# Mutating a nanobody against an SCP2 domain-containing protein

Target, an SCP2 domain-containing protein: MNIIELTKKAVELANRDEKLKEKIKNTVVTIVMLCKNGEDQAFTFSVDKGEMSFSEKKLENPDFQFEISKKDYFNLMTGKAFGMVLMATGKMKITKGTWVEINKIATPLGIIPKLGKQIASKEQVYEG

Starting nanobody, numbered sequentially along the chain: EVQLVESGGGLVQAGGSLRLSCVASGIIRLGEQLAWYRQPPGNERDWVATIFPTFTVYADSVKGRFTVSRDNAKNTLYLQMNSLEPEDTATYYCWDIDKDIWGQGTLVTVSS

In silico complex, binder last:
Amino acid sequence: MNIIELTKKAVELANRDEKLKEKIKNTVVTIVMLCKNGEDQAFTFSVDKGEMSFSEKKLENPDFQFEISKKDYFNLMTGKAFGMVLMATGKMKITKGTWVEINKIATPLGIIPKLGKQIASKEQVYEG
Amino acid sequence: EVQLVESGGGLVQAGGSLRLSCVASGIIRLGEQLAWYRQPPGNERDWVATIFPTFTVYADSVKGRFTVSRDNAKNTLYLQMNSLEPEDTATYYCWDIDKDIWGQGTLVTVSS
């Protein structure tokens, strides 16, 4: 499967997890991942009170926006890299949002890559 | 001209401690995302730690031994290095991630 199909499957698995839904039941947040590679590609993650969604369209006014390479996005979503380390090393840069509210995205940014790693351990995933 | 200046490097025996400073000069204020990197002799730069407004992240090799702090009134970033080991020998650099500005580095040598 490609990385987009992996991301969609990870979001579907997250929505079936009742313990996760309880943890994020009061969370309302939108996150854009802007993948810079000559041609802009954007992914939007939304959390609305326990429900997560994924879109390949750029939301214009997200709560958070990150810039990341396509390679680092692949490594993030397959669990080969951690989001906190990517931010700490400048490979994933926050371009919209506030550091005071960063904890709103800690669970979504942690669980989706974790589920992506589990899927990638069972199925072949392509960078392209 | 505005730049980042590291200081506090030197020669120390294994098990010792050093405190590094990184000060921004001129009218520039340090940004919100600040990092320490190190370049061991003959190797590439390695990430050490990054401080954000509400938390700090450390490389596994330094966690528990190194502490990053900042003093906004003095426009200075610090690296407290304890329990130093010979493999900590490197030139240490500060990086203002927001402005993409690097310092010139300060040499730390840890002898056995």

Nothing here was measured at the bench; every structure and every effect on binding was computed.

## 1. I97L

I97L on the binder raised predicted binding relative to the starting design. In CDR3, Ile97 had only grazed target Ala88 and Lys93, and leucine lay just as lightly against Met87, Ala88 and Gly90. Such faint contacts did not explain the gain. This variant became the template, the design on which further mutations were made.

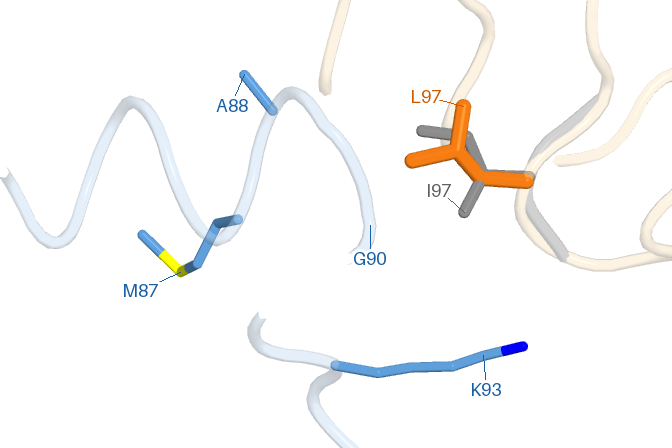
I97L beside target Met87, Ala88, Gly90 and Lys93, with the old side chain gray, the new one orange and target residues blue. Each close-up shows one of several predicted models, with close polar atoms joined by dashes; the text goes by what most predictions agree on, which may be fewer bonds.

## 2. F55I

A first look at F55I suggested that it hurt predicted binding badly. In CDR2, Phe55 had rested against target Met84 and Trp99, whereas the isoleucine variant could not be placed reliably. A shorter, branched side chain may have been a poor substitute for the broad face of a ring.

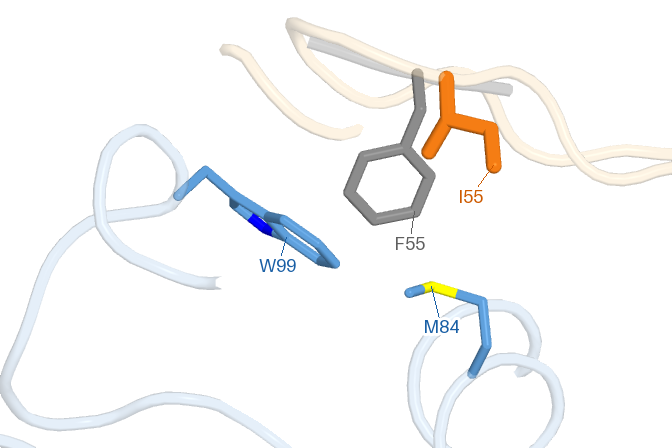
F55I with target Met84 and Trp99.

## 3. F52M

The modelled grip of the F52M variant on the target loosened. Phe52 of CDR2 had nestled against target Met87, Ala88 and Trp99, and methionine kept only the last two. Although still hydrophobic, its flexible chain probably filled this space less well than a rigid ring.

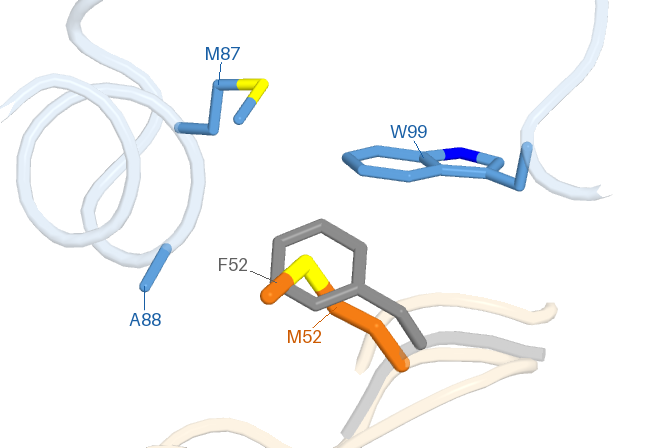
F52M with target Met87, Ala88 and Trp99.

## 4. P53G

All told, the P53G variant was predicted to bind more weakly. Pro53 in CDR2 had pressed against target Trp99, which glycine hardly reached. Binder Phe52 picked up target Met84, but binder Phe55 lost its packing with Trp99, as did binder Trp95 with target Thr89. Proline likely supplied both a nonpolar surface and a restraint on the loop.

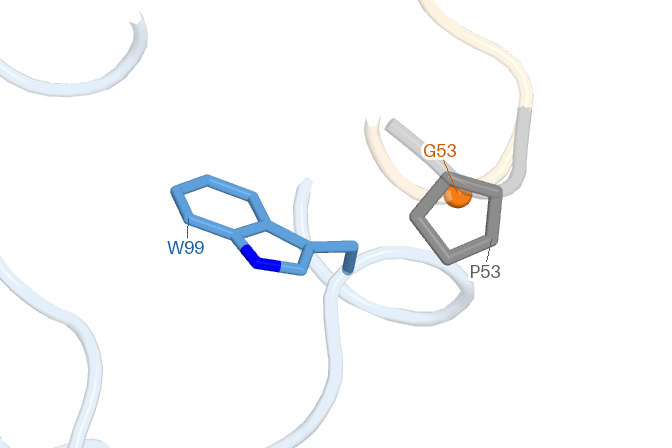
P53G with target Trp99.

## 5. L97G

With L97G on the binder, predicted binding rose above that of the template. Glycine gave up leucine's light contacts and merely brushed target Lys93, but CDR1 gained ground. Binder Glu32 now packed against target Trp99 and hydrogen-bonded to its backbone, while binder Gln33 bonded to the backbone of target Met87. Binder Phe55 and Trp95 lost their packing with target Trp99 and Thr89, respectively.

Removing the CDR3 side chain may have let CDR1 settle closer, a reminder to look beyond the mutated residue. This variant became the template.

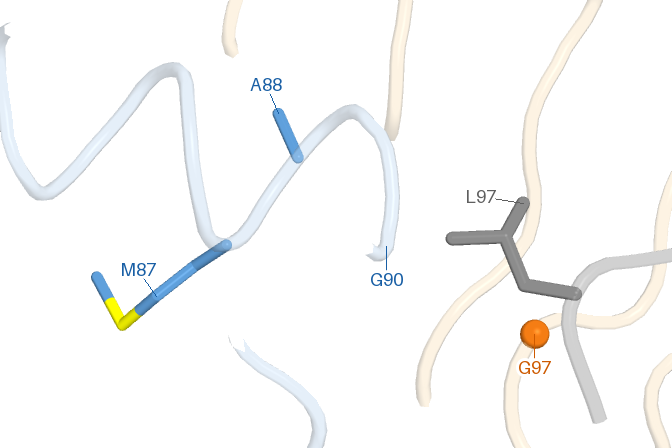
L97G with target Met87, Ala88 and Gly90.

## 6. E32D

E32D appeared to help binding in the prediction. Aspartate, one carbon shorter but equally charged, stayed against target Trp99 without glutamate's backbone hydrogen bond. Binder Gln33 also lost a hydrogen bond to Trp99, while binder Phe55 gained packing with target Ile102. A better nonpolar fit may have outweighed the lost bonds. Asp32 joined Gly97 in the template.

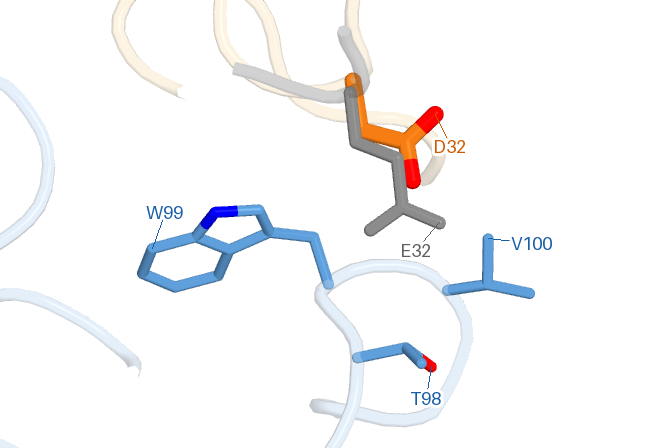
E32D with target Thr98, Trp99 and Val100.

## 7. F55L

The F55L variant had a looser predicted hold on the target. Binder Phe55 had bridged target Met84 and Ile102, but leucine reached only Met84. Binder Phe52 gained a contact with Met84 too, apparently not enough to make up for the missing ring.

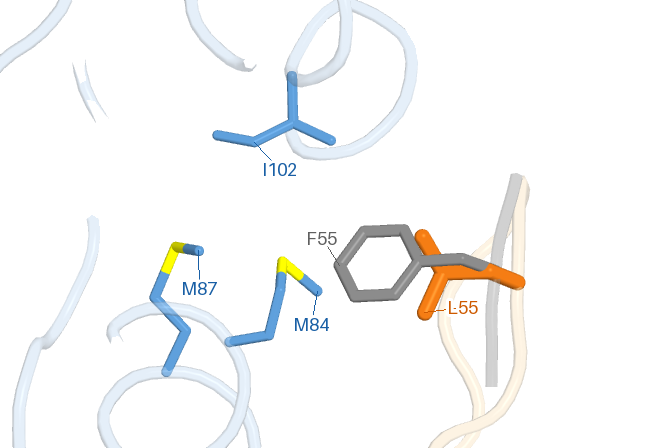
F55L with target Met84, Met87 and Ile102.

## 8. T50V

Overall, the T50V variant was expected to bind far more weakly. Thr50 in CDR2 had packed against target Ala88 and hydrogen-bonded to its backbone. Valine has nearly the same shape but no hydroxyl, which pointed to that bond as important, although the variant gave no trustworthy bound structure to inspect.

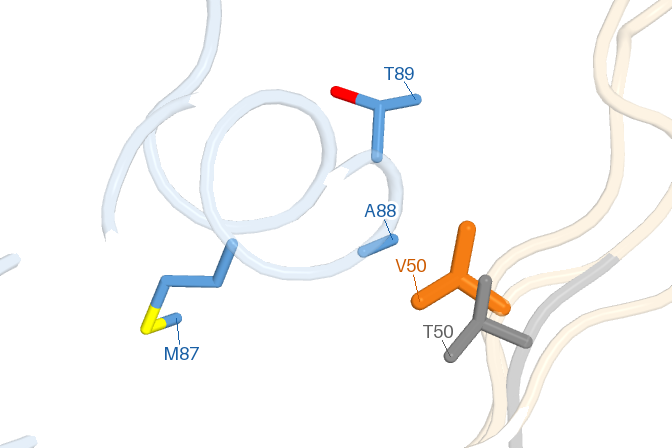
T50V laid onto the template's pose, with target Met87, Ala88 and Thr89.

## 9. F52M

F52M, now on the binder carrying Asp32 and Gly97, sent predicted binding far below the template's. Methionine touched target Met87, Ala88 and Trp99 just as phenylalanine had, so the contacts did not explain the drop. Having the same neighbours need not mean fitting them equally well.

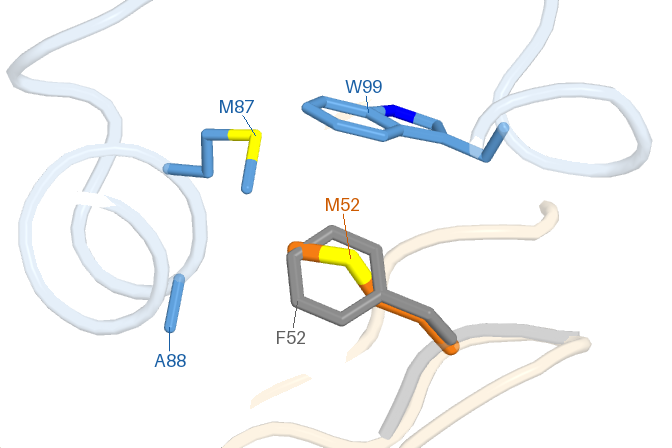
F52M with target Met87, Ala88 and Trp99.

## 10. Q33V

On inspection, Q33V seemed to do great harm to computed binding. Valine still met target Trp99, but its nonpolar side chain could not replace glutamine's hydrogen bond to the Met87 backbone. Binder Asp32 also came away from Trp99, while binder Thr54 gained target Val100. Gln33 may therefore have anchored this stretch of CDR1.

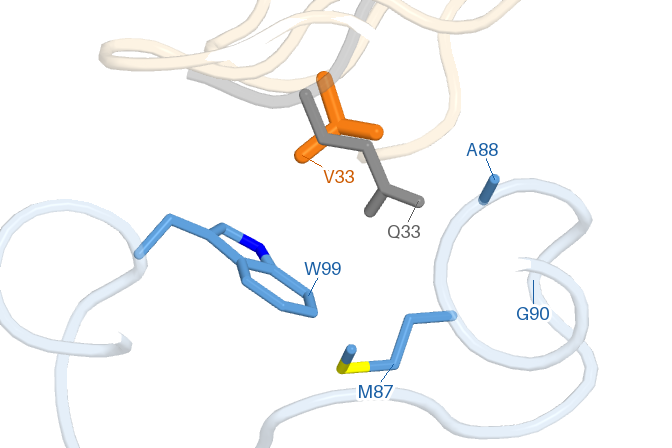
Q33V with target Met87, Ala88, Gly90 and Trp99.

## 11. T54S

The modelled grip of the T54S variant was about the same as the template's. Thr54 in CDR2 had only skimmed target Trp99, Val100, Ile102 and Asn103, and serine still skimmed the last two. Threonine's extra methyl group seemed to contribute little, and the template was left unchanged.

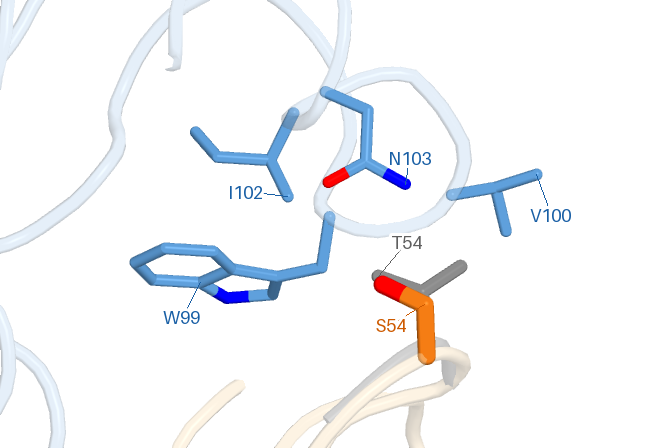
T54S with target Trp99, Val100, Ile102 and Asn103.

## 12. F52Y

All told, the F52Y variant bound far more weakly in the prediction. Tyrosine kept target Trp99 and hydrogen-bonded to the backbones of Met87 and Ala88, where phenylalanine had packed. Binder Val57 meanwhile lost target Met84 and Ala88. Making room for the hydroxyl probably cost more in packing than the new bonds returned.

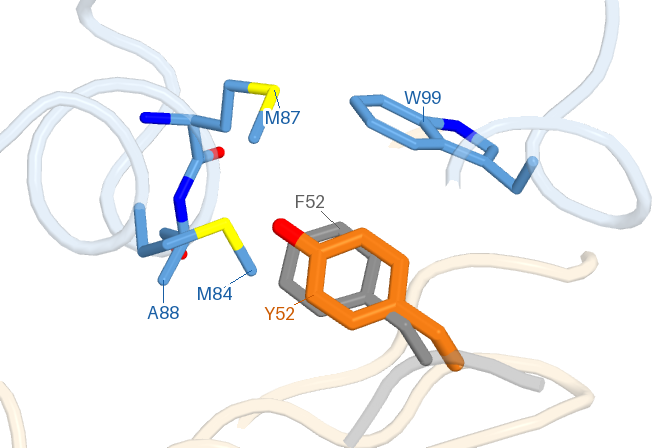
F52Y with target Met84, Met87, Ala88 and Trp99.

## 13. D32Y

D32Y on the binder left predicted binding roughly level with the template. Tyrosine kept aspartate's contact with target Trp99 and added Val100, but binder Phe55 lost target Ile102. These changes may have cancelled, and a negative charge did not seem necessary here. The template kept Asp32.

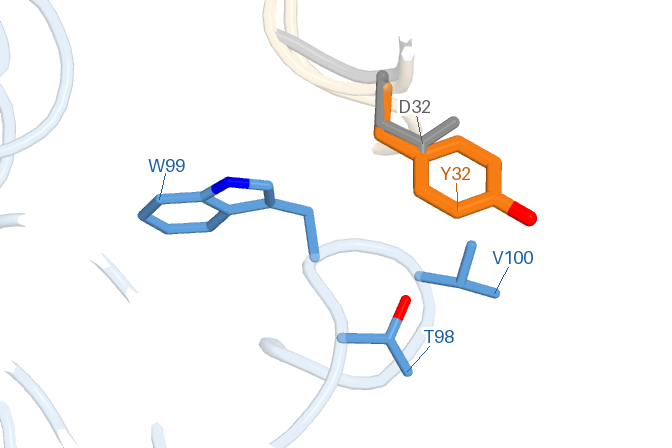
D32Y with target Thr98, Trp99 and Val100.

## 14. P53S

P53S looked very damaging to predicted binding. Binder Pro53 had sat against target Trp99 and Val100, both of which serine scarcely touched, and binder Asp32 lost its packing with Trp99. As with glycine, the likely cost was the loss of proline's rigid, nonpolar ring.

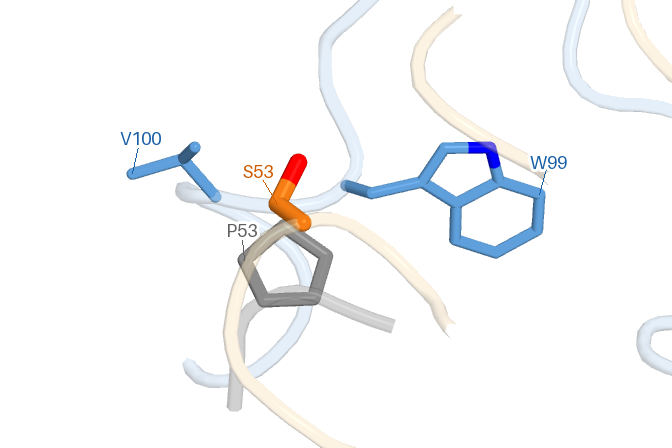
P53S with target Trp99 and Val100.

## 15. F52W

The computed grip of the F52W variant slackened sharply. Tryptophan retained target Met87, Ala88 and Trp99, but binder Pro53 lost Trp99 and binder Val57 lost Ala88. The larger ring seemed to keep its own contacts by displacing its CDR2 neighbours.

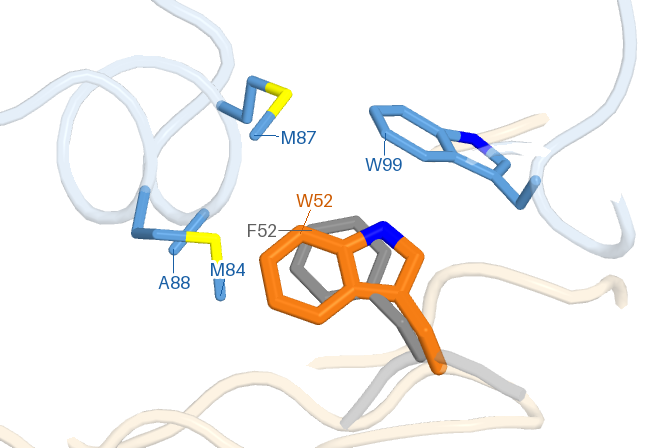
F52W with target Met84, Met87, Ala88 and Trp99.

## 16. F55Y

On balance, the F55Y variant was predicted to bind more weakly. Tyrosine held target Met84 but not Ile102, and binder Val57 lost Met84. An aromatic ring alone was not enough, perhaps because the added hydroxyl suited these greasy side chains poorly.

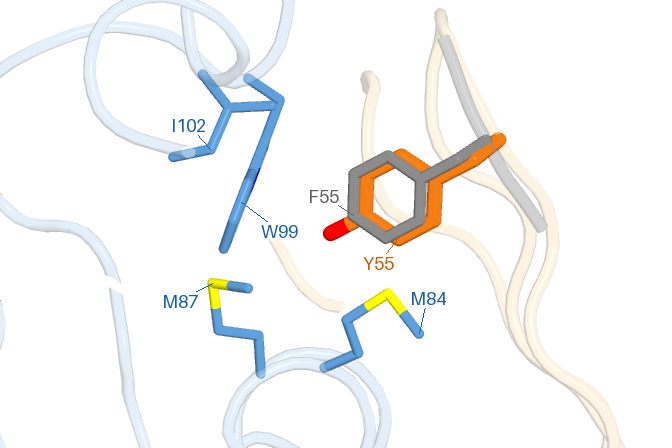
F55Y with target Met84, Met87, Trp99 and Ile102.

## 17. F52L

F52L on the binder lowered predicted binding relative to the template. Leucine kept target Trp99 but let go of Met87 and Ala88, while binder Thr54 gained target Asn103. Leucine was probably too small to span the target's helix and loop as phenylalanine had.

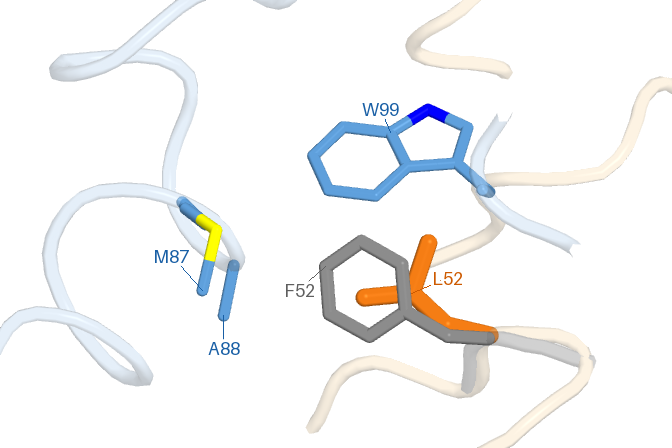
F52L with target Met87, Ala88 and Trp99.

## 18. T50Y

A check of T50Y suggested a severe loss of predicted binding. No dependable bound arrangement emerged, so the new contacts were unknown. Tyrosine carries a hydroxyl, but at the end of a bulky ring it was unlikely to reproduce the bond from binder Thr50 to the backbone of target Ala88.

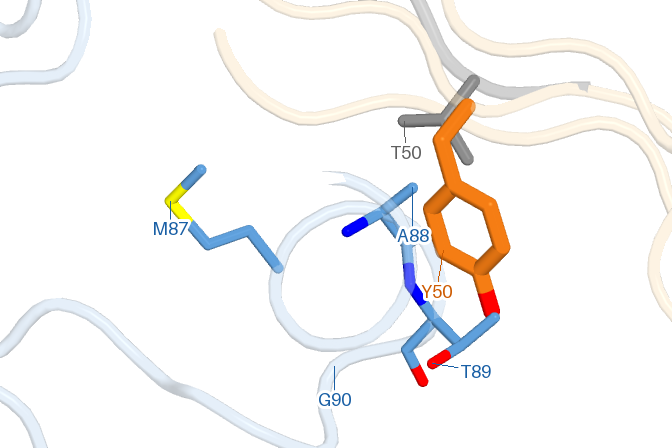
T50Y laid onto the template's pose, with target Met87, Ala88, Thr89 and Gly90.

## 19. T54N

The predicted grip of the T54N variant neither tightened nor loosened appreciably. Asparagine exchanged threonine's glancing contacts for a hydrogen bond to the backbone of target Val100. That bond may simply have replaced one with water, and the template kept Thr54.

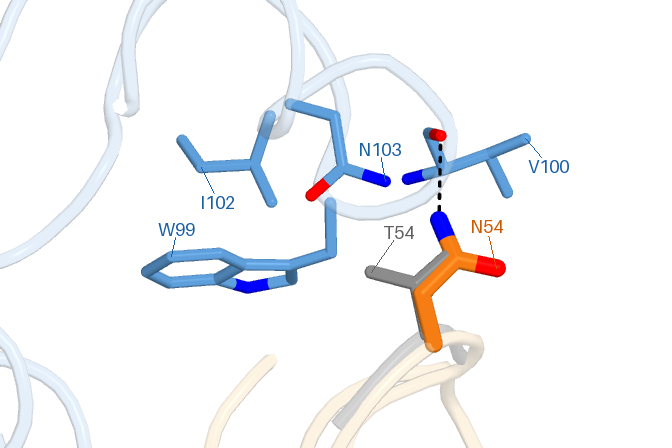
T54N with target Trp99, Val100, Ile102 and Asn103.

## The final design

The best design carried E32D and I97G, the latter reached by way of leucine. It was predicted to bind far better than the starting nanobody, with a confidently modelled interface.

Final sequence: EVQLVESGGGLVQAGGSLRLSCVASGIIRLGDQLAWYRQPPGNERDWVATIFPTFTVYADSVKGRFTVSRDNAKNTLYLQMNSLEPEDTATYYCWDGDKDIWGQGTLVTVSS

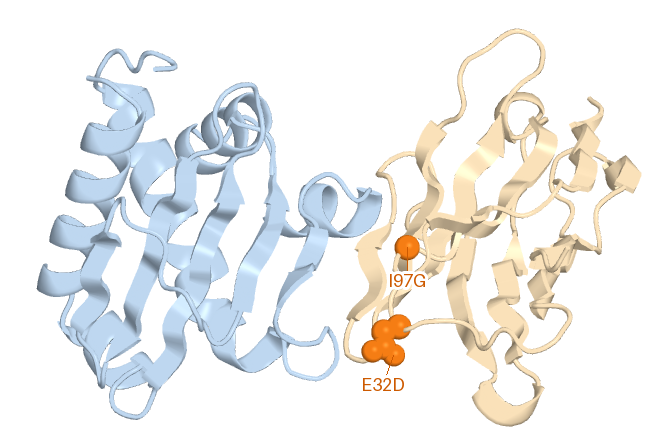
The final complex, with the target pale blue, the binder pale orange and the side chains that differ from the start as orange spheres.

## What this target wants from a binder

The predictions favored a closely fitted, mostly nonpolar surface over target Met84, Met87 and Ala88 in a helix, Trp99 and Val100 in a loop, and nearby Ile102. Binder Phe52, Pro53 and Phe55 carried this packing, and every replacement tried for them fared worse. They also favored binder Thr50 and Gln33, polar side chains of suitable length to bond with the target backbone at Ala88 and Met87, respectively. Binder Trp47 and Val57 added packing, and binder Asp98 hydrogen-bonded to target Trp99, but these three were never varied.

Elsewhere on the binder, glycine did best of the residues tried at position 97. Position 32 preferred aspartate to glutamate and accepted tyrosine about equally, while position 54 tolerated threonine, serine or asparagine.

The predictions argued against swapping either phenylalanine for an aliphatic residue or tyrosine, enlarging position 52, removing the proline, or giving up the backbone bonds of Gln33 and Thr50. They also gave no support to adding hydrogen bonds at the expense of the central packing.